# Substitutions in a minibinder designed against a VapC family toxin

The starting design was a 64-residue minibinder with three helices, modelled against a type II toxin-antitoxin system VapC family toxin from the Rhizobium/Agrobacterium group. All structures were computer models, and every effect on binding was predicted from them rather than measured.

Target sequence: MEDVGRIYIDTNIFIAGFETRSDLAERIAMLFSSALIQTPPRFVTSELTLAELLVRPYRNHDAVLIDLYYSLISSSPWLEVWSVTREVLSAAASRRAGDSSRKLPDAVHIATAGLAGCSHLLSADKGIGPAQGESLPFSRLQPDRQTIEKLIESLGR

Starting design: MSEEKKEKIKLLEQLIEQAEELLSPDVYDRFMFGEGENAEDNKDAYLRLAFIILSNIKKVAEML

Structure prediction before any mutation:
């Protein structure tokens, strides 16, 4: 895995890391602990991610998990959380215009990753990432064991 | 002290503040002694977030 810069983290990664008691959750925690601290941070996500994360705990009346997600999805030395600005929305709309099958939330994540200059986007969703014909400077990664282990190795160096 | 070292100290202070908020007695009690169907998952989530923050504190401290 070459040229790992900043990594955009999709909503389903946080769900796997914080709503399950699994080996994957352990590896995700190790991943978020693995990078040398830098400015701007190696990990990037969106305020839209918070909105998506809050749906299930609101539905389930899980006030404790709601509080955790507000704490987790907050800009800090290890995670940059981007506002959904007009620039992001415009870029997302442009991407949707080029691929009408792409859902708007996915387009917002992709636009955010692009504007933040991410080299990679980590997601369990095989459908998220550059659409055919899109010219984005990032690669999509799946959260399988080998991929996460290689990321940890790359970021720790 | 160099500007690079000053920036790292500032980052360390921010992480320590986040750790102090997360590990405060009231927050600790809510997660560690919470009840309900998801209580064990929420406890694990809390401990994982604490681990992430504390591990990042260690990494910044090692760069000083």

Binder helix 3 made most of the contacts, running from target Arg21 and Asp62 across a hydrophobic patch formed by Phe18, Ala29, Phe32 and Trp78. Helix 1 rested on target Pro77, and helix 2 met target Val64, Asp67 and Leu68. Each trial introduced substitutions into the best binder so far, called the parent sequence, and was compared with it.

## Helix 3 and the target surface around Arg21

Trial 1 combined p.Glu40Tyr and p.Asn42Ala, which were predicted to be severely damaging. Binder Glu40 had only grazed target Arg21, whereas the tyrosine lay against Glu19 and Leu65 and hydrogen-bonded to the Leu65 backbone. Binder Ala42 still touched target Val64 but could not replace the asparagine's hydrogen bond to Asp62, a loss that may have outweighed the new contacts.

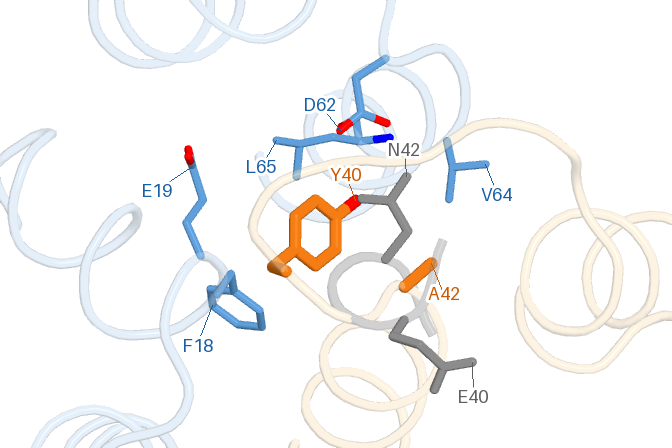
p.Glu40Tyr and p.Asn42Ala near target Glu19, Asp62 and Leu65, with the old binder superposed on the new pose (old side chains gray, new ones orange, target residues blue). Here and below, any dashes link polar atoms that lie close in one sampled model; the text follows the consensus of the predictions, so the two can differ.

In trial 2, p.Glu40Trp with p.Asp41Tyr made the design less likely to bind, by the model. Binder Trp40 remained marginal to target Arg21, and position 41 traded its contact with Arg21 for one with Glu19. Removing two negative charges beside the arginine may have been unfavorable.

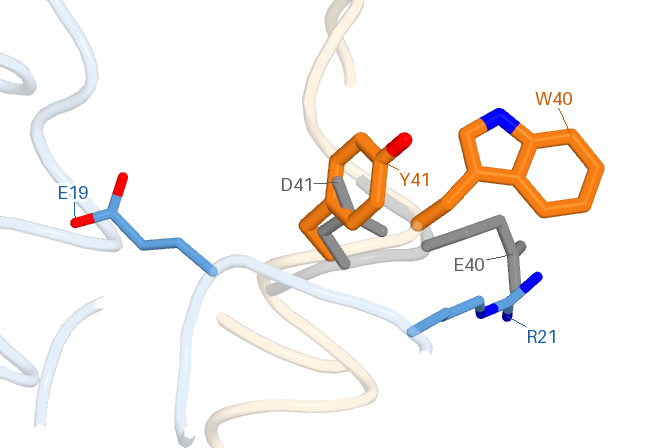
p.Asp41Tyr and p.Glu40Trp with target Glu19 and Arg21.

For trial 3, p.Asn42Leu, p.Asp44Glu and p.Ile52Leu were together predicted to be highly damaging. Binder Leu42 met target Val64 and Leu65 without bonding to Asp62, and Glu44 touched target Arg21 without the former salt bridge. Binder Leu52 kept target Phe32 and Trp78 and gained Ser33, but lost Phe18 and Ala29, suggesting that its different branching fitted the patch less well.

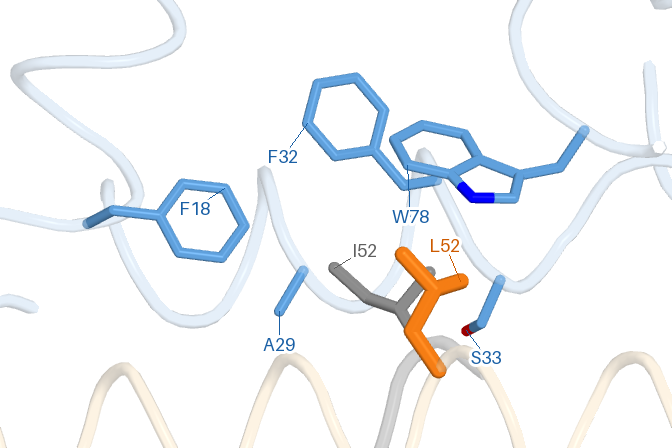
p.Ile52Leu among target Phe18, Ala29, Phe32, Ser33 and Trp78.

## Helix 2 and the flanking contacts

Trial 4 introduced p.Phe31Tyr and p.Met63Val, a pair predicted to be advantageous. Binder Tyr31 preserved the ring's packing against target Val64 and Leu68 and added hydrogen bonds to both backbones, as its hydroxyl allowed. Binder Val63 gave up methionine's faint contact with target Ile37, which binder Leu11 now reached. Both substitutions were carried forward in the new parent sequence.

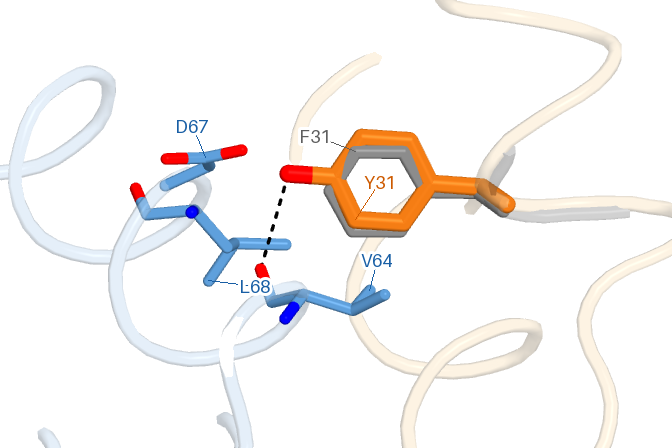
p.Phe31Tyr beside target Val64, Asp67 and Leu68.

The model rated p.Glu7Ile, p.Tyr31Phe and p.Asp44Phe, in trial 5, as tolerated. The binder lost the hydrogen bond from position 7 to target Thr39, the backbone bonds from position 31 and the salt bridge from position 44 to target Arg21. Both phenylalanines retained their predecessors' packing. Those polar contacts therefore seemed dispensable in this combination, although opposing effects could have cancelled. The parent sequence was retained.

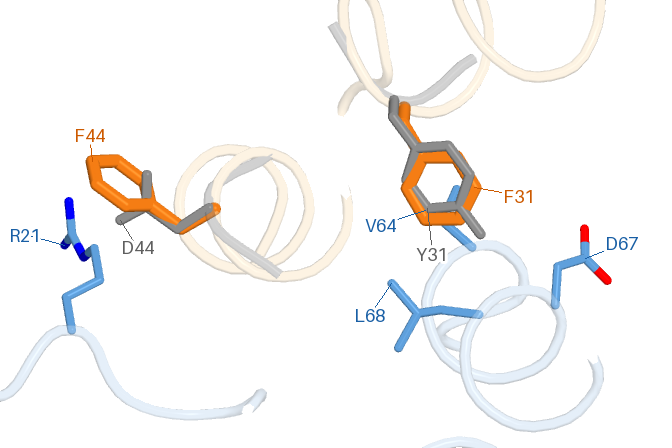
p.Tyr31Phe and p.Asp44Phe with target Arg21, Val64, Asp67 and Leu68.

Trial 6, with p.Leu11Ile and p.Arg30Lys, was about as likely to bind as the parent sequence, by the model, and was not adopted. Binder Ile11 still covered target Ile37 and Pro77, while Lys30 kept the contact with target Val64 and the salt bridge to Asp67. Preserving hydrophobicity at one site and positive charge at the other apparently sufficed.

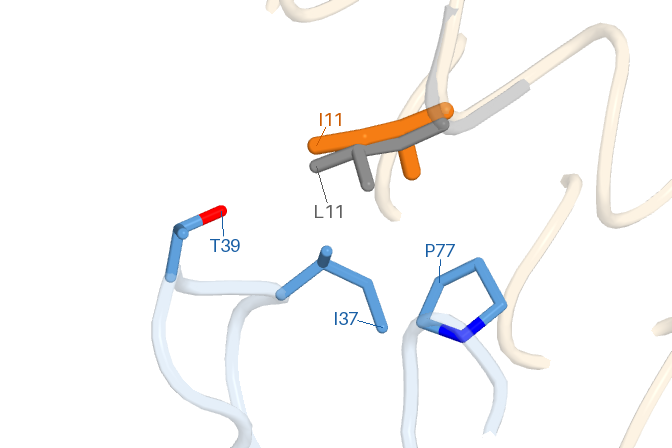
p.Leu11Ile near target Ile37, Thr39 and Pro77.

In trial 7, p.Tyr31Ala and p.Asn56Gln were predicted to be damaging. Binder Gln56 reproduced the asparagine's bond to the target Phe32 backbone and its packing against Ile37 and Trp78. Binder Ala31, however, scarcely reached target Val64, and neighboring contacts from binder Arg30 and Ala45 disappeared. Loss of the ring was thus the more plausible cause.

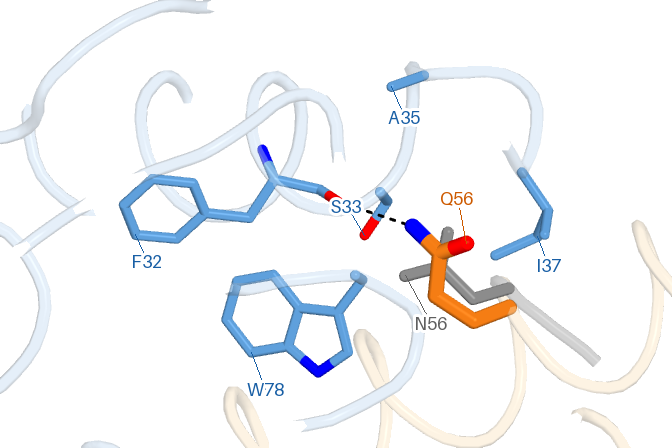
p.Asn56Gln with target Phe32, Ile37 and Trp78.

Trial 8 brought together p.Tyr31Arg, p.Phe51Met and p.Asn56Thr, and the model found binding far less likely. Binder Arg31 made no stable contact, and Met51 left the target Ala29 and Met30 surface that phenylalanine had covered. The shorter Thr56 lost the bond to the target Phe32 backbone and only skimmed Ile37, Pro77 and Trp78. With three sites disrupted, no single cause could be assigned.

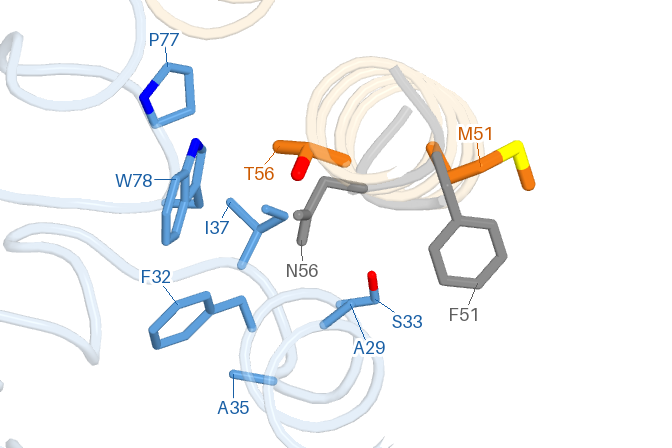
p.Asn56Thr and p.Phe51Met near target Ala29, Phe32, Ile37 and Trp78.

## The face opposite target Phe18

The substitutions of trial 9, p.Ala45Met and p.Ser55Ala, were predicted to be strongly damaging. Binder position 55 stayed at the fringe of target Ser33. Binder Met45 extended alanine's contacts with target Phe18 and Leu68 to Glu19, Leu65 and Tyr69, but binder Asp41 and Asp44 no longer packed against target Arg21. The larger side chain may have displaced the helix despite touching more residues.

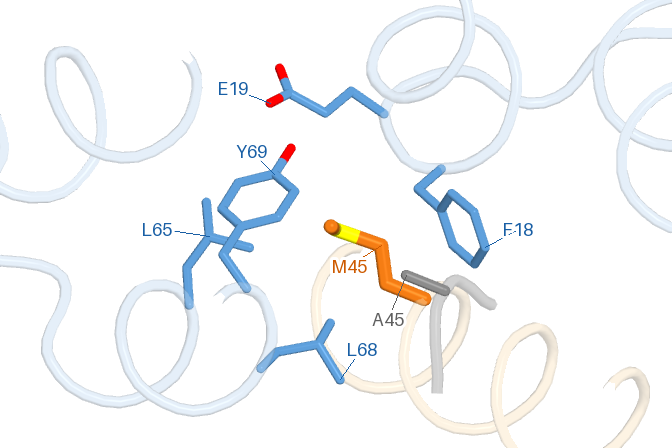
p.Ala45Met among target Phe18, Glu19, Leu65, Leu68 and Tyr69.

With p.Leu11Ile, p.Asn38Lys and p.Ile52His, the trial 10 design was much less likely to bind, by the model. It could not be placed reliably on the target, so its contacts were unknown. Since p.Leu11Ile had been tolerated in trial 6, likelier causes were replacing binder Asn38, which had bonded to target Asp62, or introducing polar histidine opposite the hydrophobic patch.

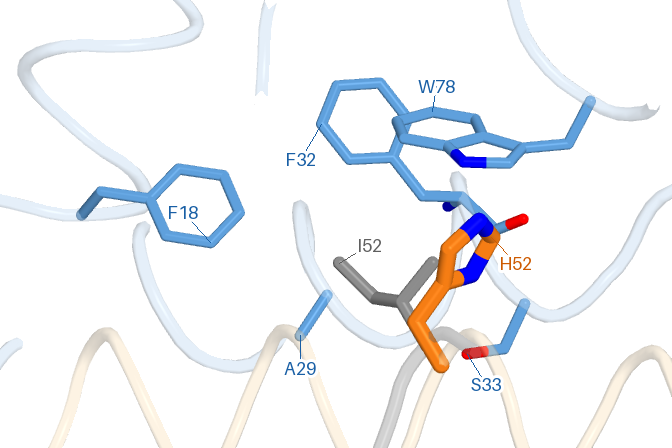
p.Ile52His with target Phe18, Ala29, Phe32 and Trp78.

Trial 11 paired p.Asn38Arg with p.Ala45Val and was predicted to be very damaging. Binder Arg38 replaced the hydrogen bond to target Asp62 with a salt bridge, and Val45 still met target Phe18 and Leu68. One turn along the helix, binder Leu49 lost target Leu72. As with methionine, crowding at position 45 was a possible explanation, though the arginine could also have contributed.

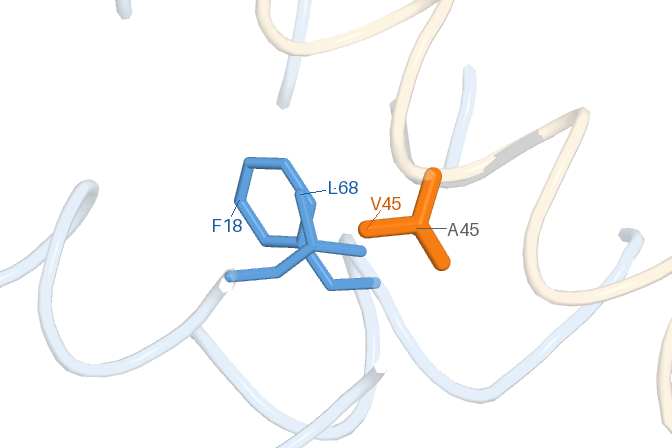
p.Ala45Val against target Phe18 and Leu68.

In trial 12, p.Gln14Leu, p.Leu15Ile and p.Arg48Glu sharply lowered the modelled likelihood of binding. Binder positions 14 and 15 stayed on target Pro77, but Leu11 lost that contact. Binder Arg48 had bonded to the backbones of target Gly17 and Thr20 and touched Ala25; glutamate instead lay against Phe18 and Ala29. A negative charge probably suited this hydrophobic surface and the nearby backbone carbonyls poorly.

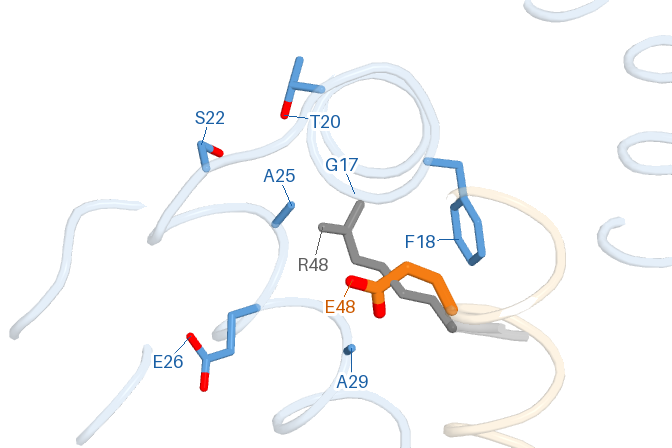
p.Arg48Glu near target Gly17, Phe18, Thr20, Ala25 and Ala29.

## The target segment from Phe32 to Thr39 and neighboring sites

Trial 13 comprised p.Ser55Arg, p.Asn56Trp and p.Lys59Leu, with a severely damaging predicted effect. Binder Arg55 settled against target Ser33, and Trp56 kept the asparagine's contacts while adding target Ala35 and Leu36. Binder Leu59 made only glancing contacts where lysine had lain along target Ser33 to Ala35. Binder Leu49 and Ile52 lost target Leu72 and Phe18, respectively, suggesting that the added bulk disturbed the central packing.

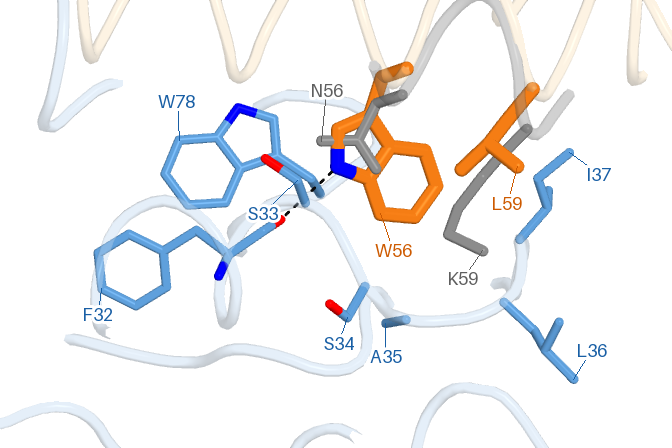
p.Asn56Trp and p.Lys59Leu along target Phe32 to Ile37, with Trp78.

In trial 14, p.Glu7Gln and p.Leu11Phe were predicted to be tolerated, leaving the parent sequence in place. Binder Gln7 lost the hydrogen bond to target Thr39, while Phe11 kept target Ile37 and Pro77 and added Gln38. This edge appeared to have room for a larger hydrophobic residue.

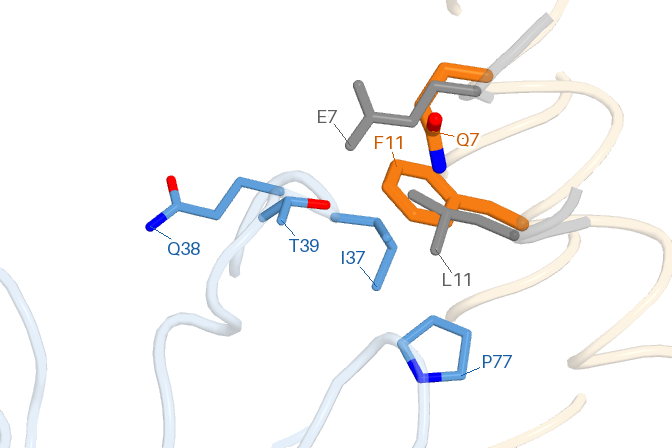
p.Leu11Phe and p.Glu7Gln with target Ile37, Gln38, Thr39 and Pro77.

The trial 15 combination of p.Glu7Leu, p.Asn42Gln and p.Ile52Ala was far less likely to bind, by the model, and yielded no dependable binding orientation. Other replacements at binder position 7 had been tolerated. The result more probably reflected alanine being too small to fill the hydrophobic patch, or glutamine altering the geometry that had let binder Asn42 bond to target Asp62.

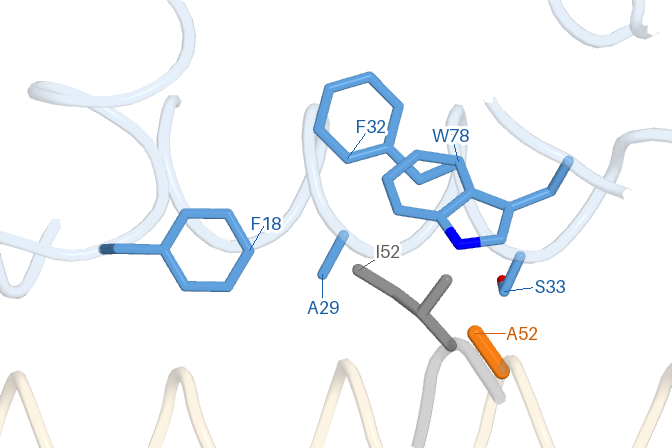
p.Ile52Ala with target Phe18, Ala29, Phe32 and Trp78.

For trial 16, p.Leu11Ile and p.Leu15Ile were predicted to be damaging. Both isoleucines retained the leucines' contacts around target Pro77, although binder Leu49 lost target Leu72. Comparison with trial 6 pointed tentatively to position 15, but the local contacts did not explain the decline.

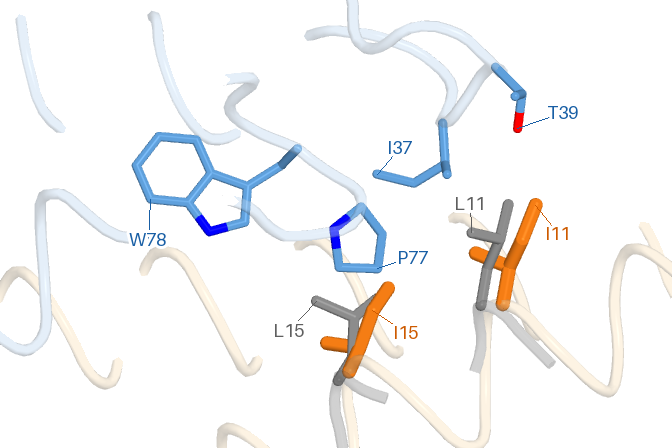
p.Leu11Ile and p.Leu15Ile near target Ile37, Pro77 and Trp78.

Trial 17 combined p.Arg30Lys, p.Asp44Tyr and p.Lys59Asn, producing a design more likely to bind, by the model. Binder Lys30 kept the salt bridge to target Asp67 but no longer packed on Val64. Binder Tyr44 lay against target Arg21 without aspartate's salt bridge; aromatic rings can interact favorably with arginine's flat, charged end. Binder Asn59 exchanged lysine's packing for a hydrogen bond to the target Ser33 backbone. The gain could not be apportioned, and all three substitutions entered the parent sequence.

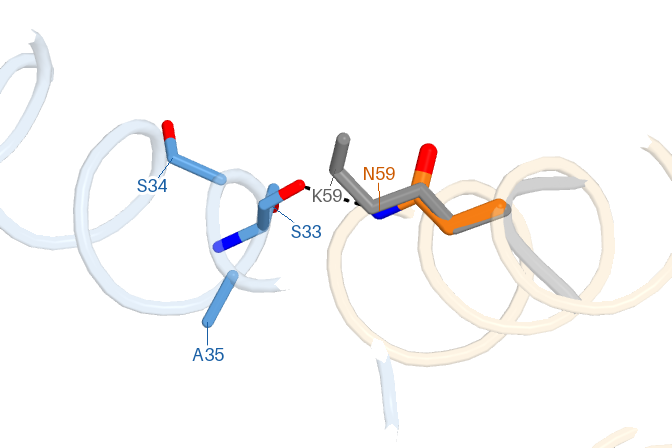
p.Lys59Asn beside target Ser33, Ser34 and Ala35.

In trial 18, p.Glu7Ile, p.Arg48Ser and p.Val63Gln were predicted to be tolerated and were not carried forward. Binder Ile7 lost the bond to target Thr39, and Ser48 touched target Phe18 instead of bonding to Gly17 and Thr20. Binder Gln63 newly met target Leu36 and bonded to the Ile37 backbone, while Tyr44 spread onto target Thr20 and Ala25. These gains may have compensated, so arginine at position 48 did not appear essential.

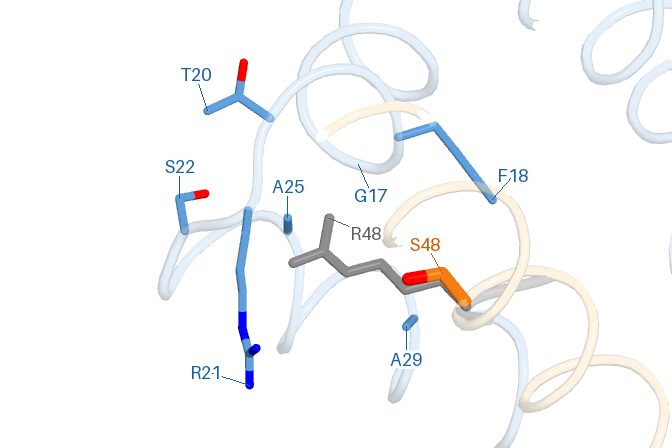
p.Arg48Ser near target Gly17, Phe18, Thr20 and Ala25.

## The complete interface

The best design overall came from trial 17. It carried p.Arg30Lys, p.Phe31Tyr, p.Asp44Tyr, p.Lys59Asn and p.Met63Val, had a confidently modelled interface and was predicted to be more likely to bind than the starting design.

Final design: MSEEKKEKIKLLEQLIEQAEELLSPDVYDKYMFGEGENAEDNKYAYLRLAFIILSNIKNVAEVL

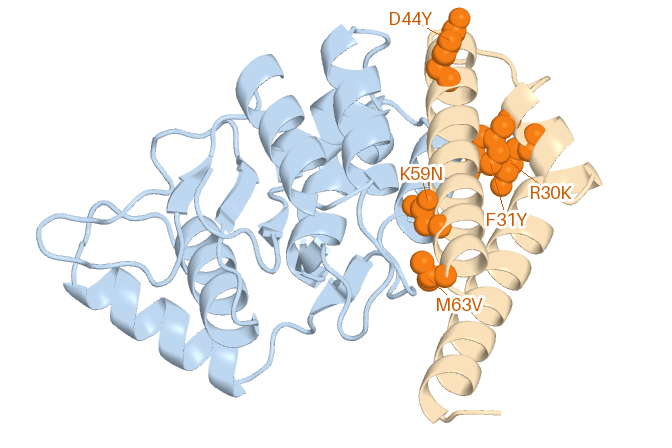
The final complex, with the target pale blue, the binder pale orange and side chains differing from the start as orange spheres.

Because substitutions were always combined, the preferences at individual positions remained inferences. At the center, the predictions favored binder Ile52 on target Phe18, Ala29, Phe32 and Trp78, a small Ala45 against target Phe18 and Leu68, and hydrophobic Leu49 and Phe51 alongside. They also favored binder Asn38 and Asn42 bonding to target Asp62, and Asn56 bonding to the target Phe32 backbone.

Around this center, the favored binder had an aromatic ring at position 31 on target Val64 and Leu68, a positive charge at 30 for target Asp67, and a hydrophobic residue at 11 with leucine at 15 for target Pro77. Binder Tyr44 against target Arg21 and Asn59 at the target Ser33 backbone belonged to the best combination, while positions 7 and 63 appeared permissive.

The predictions argued against enlarging binder position 45, replacing Asn42 or Ile52, removing the ring at 31, and placing glutamate at 48 or tryptophan at 56. Additional contacts offered no predicted benefit when they came at the expense of the central packing.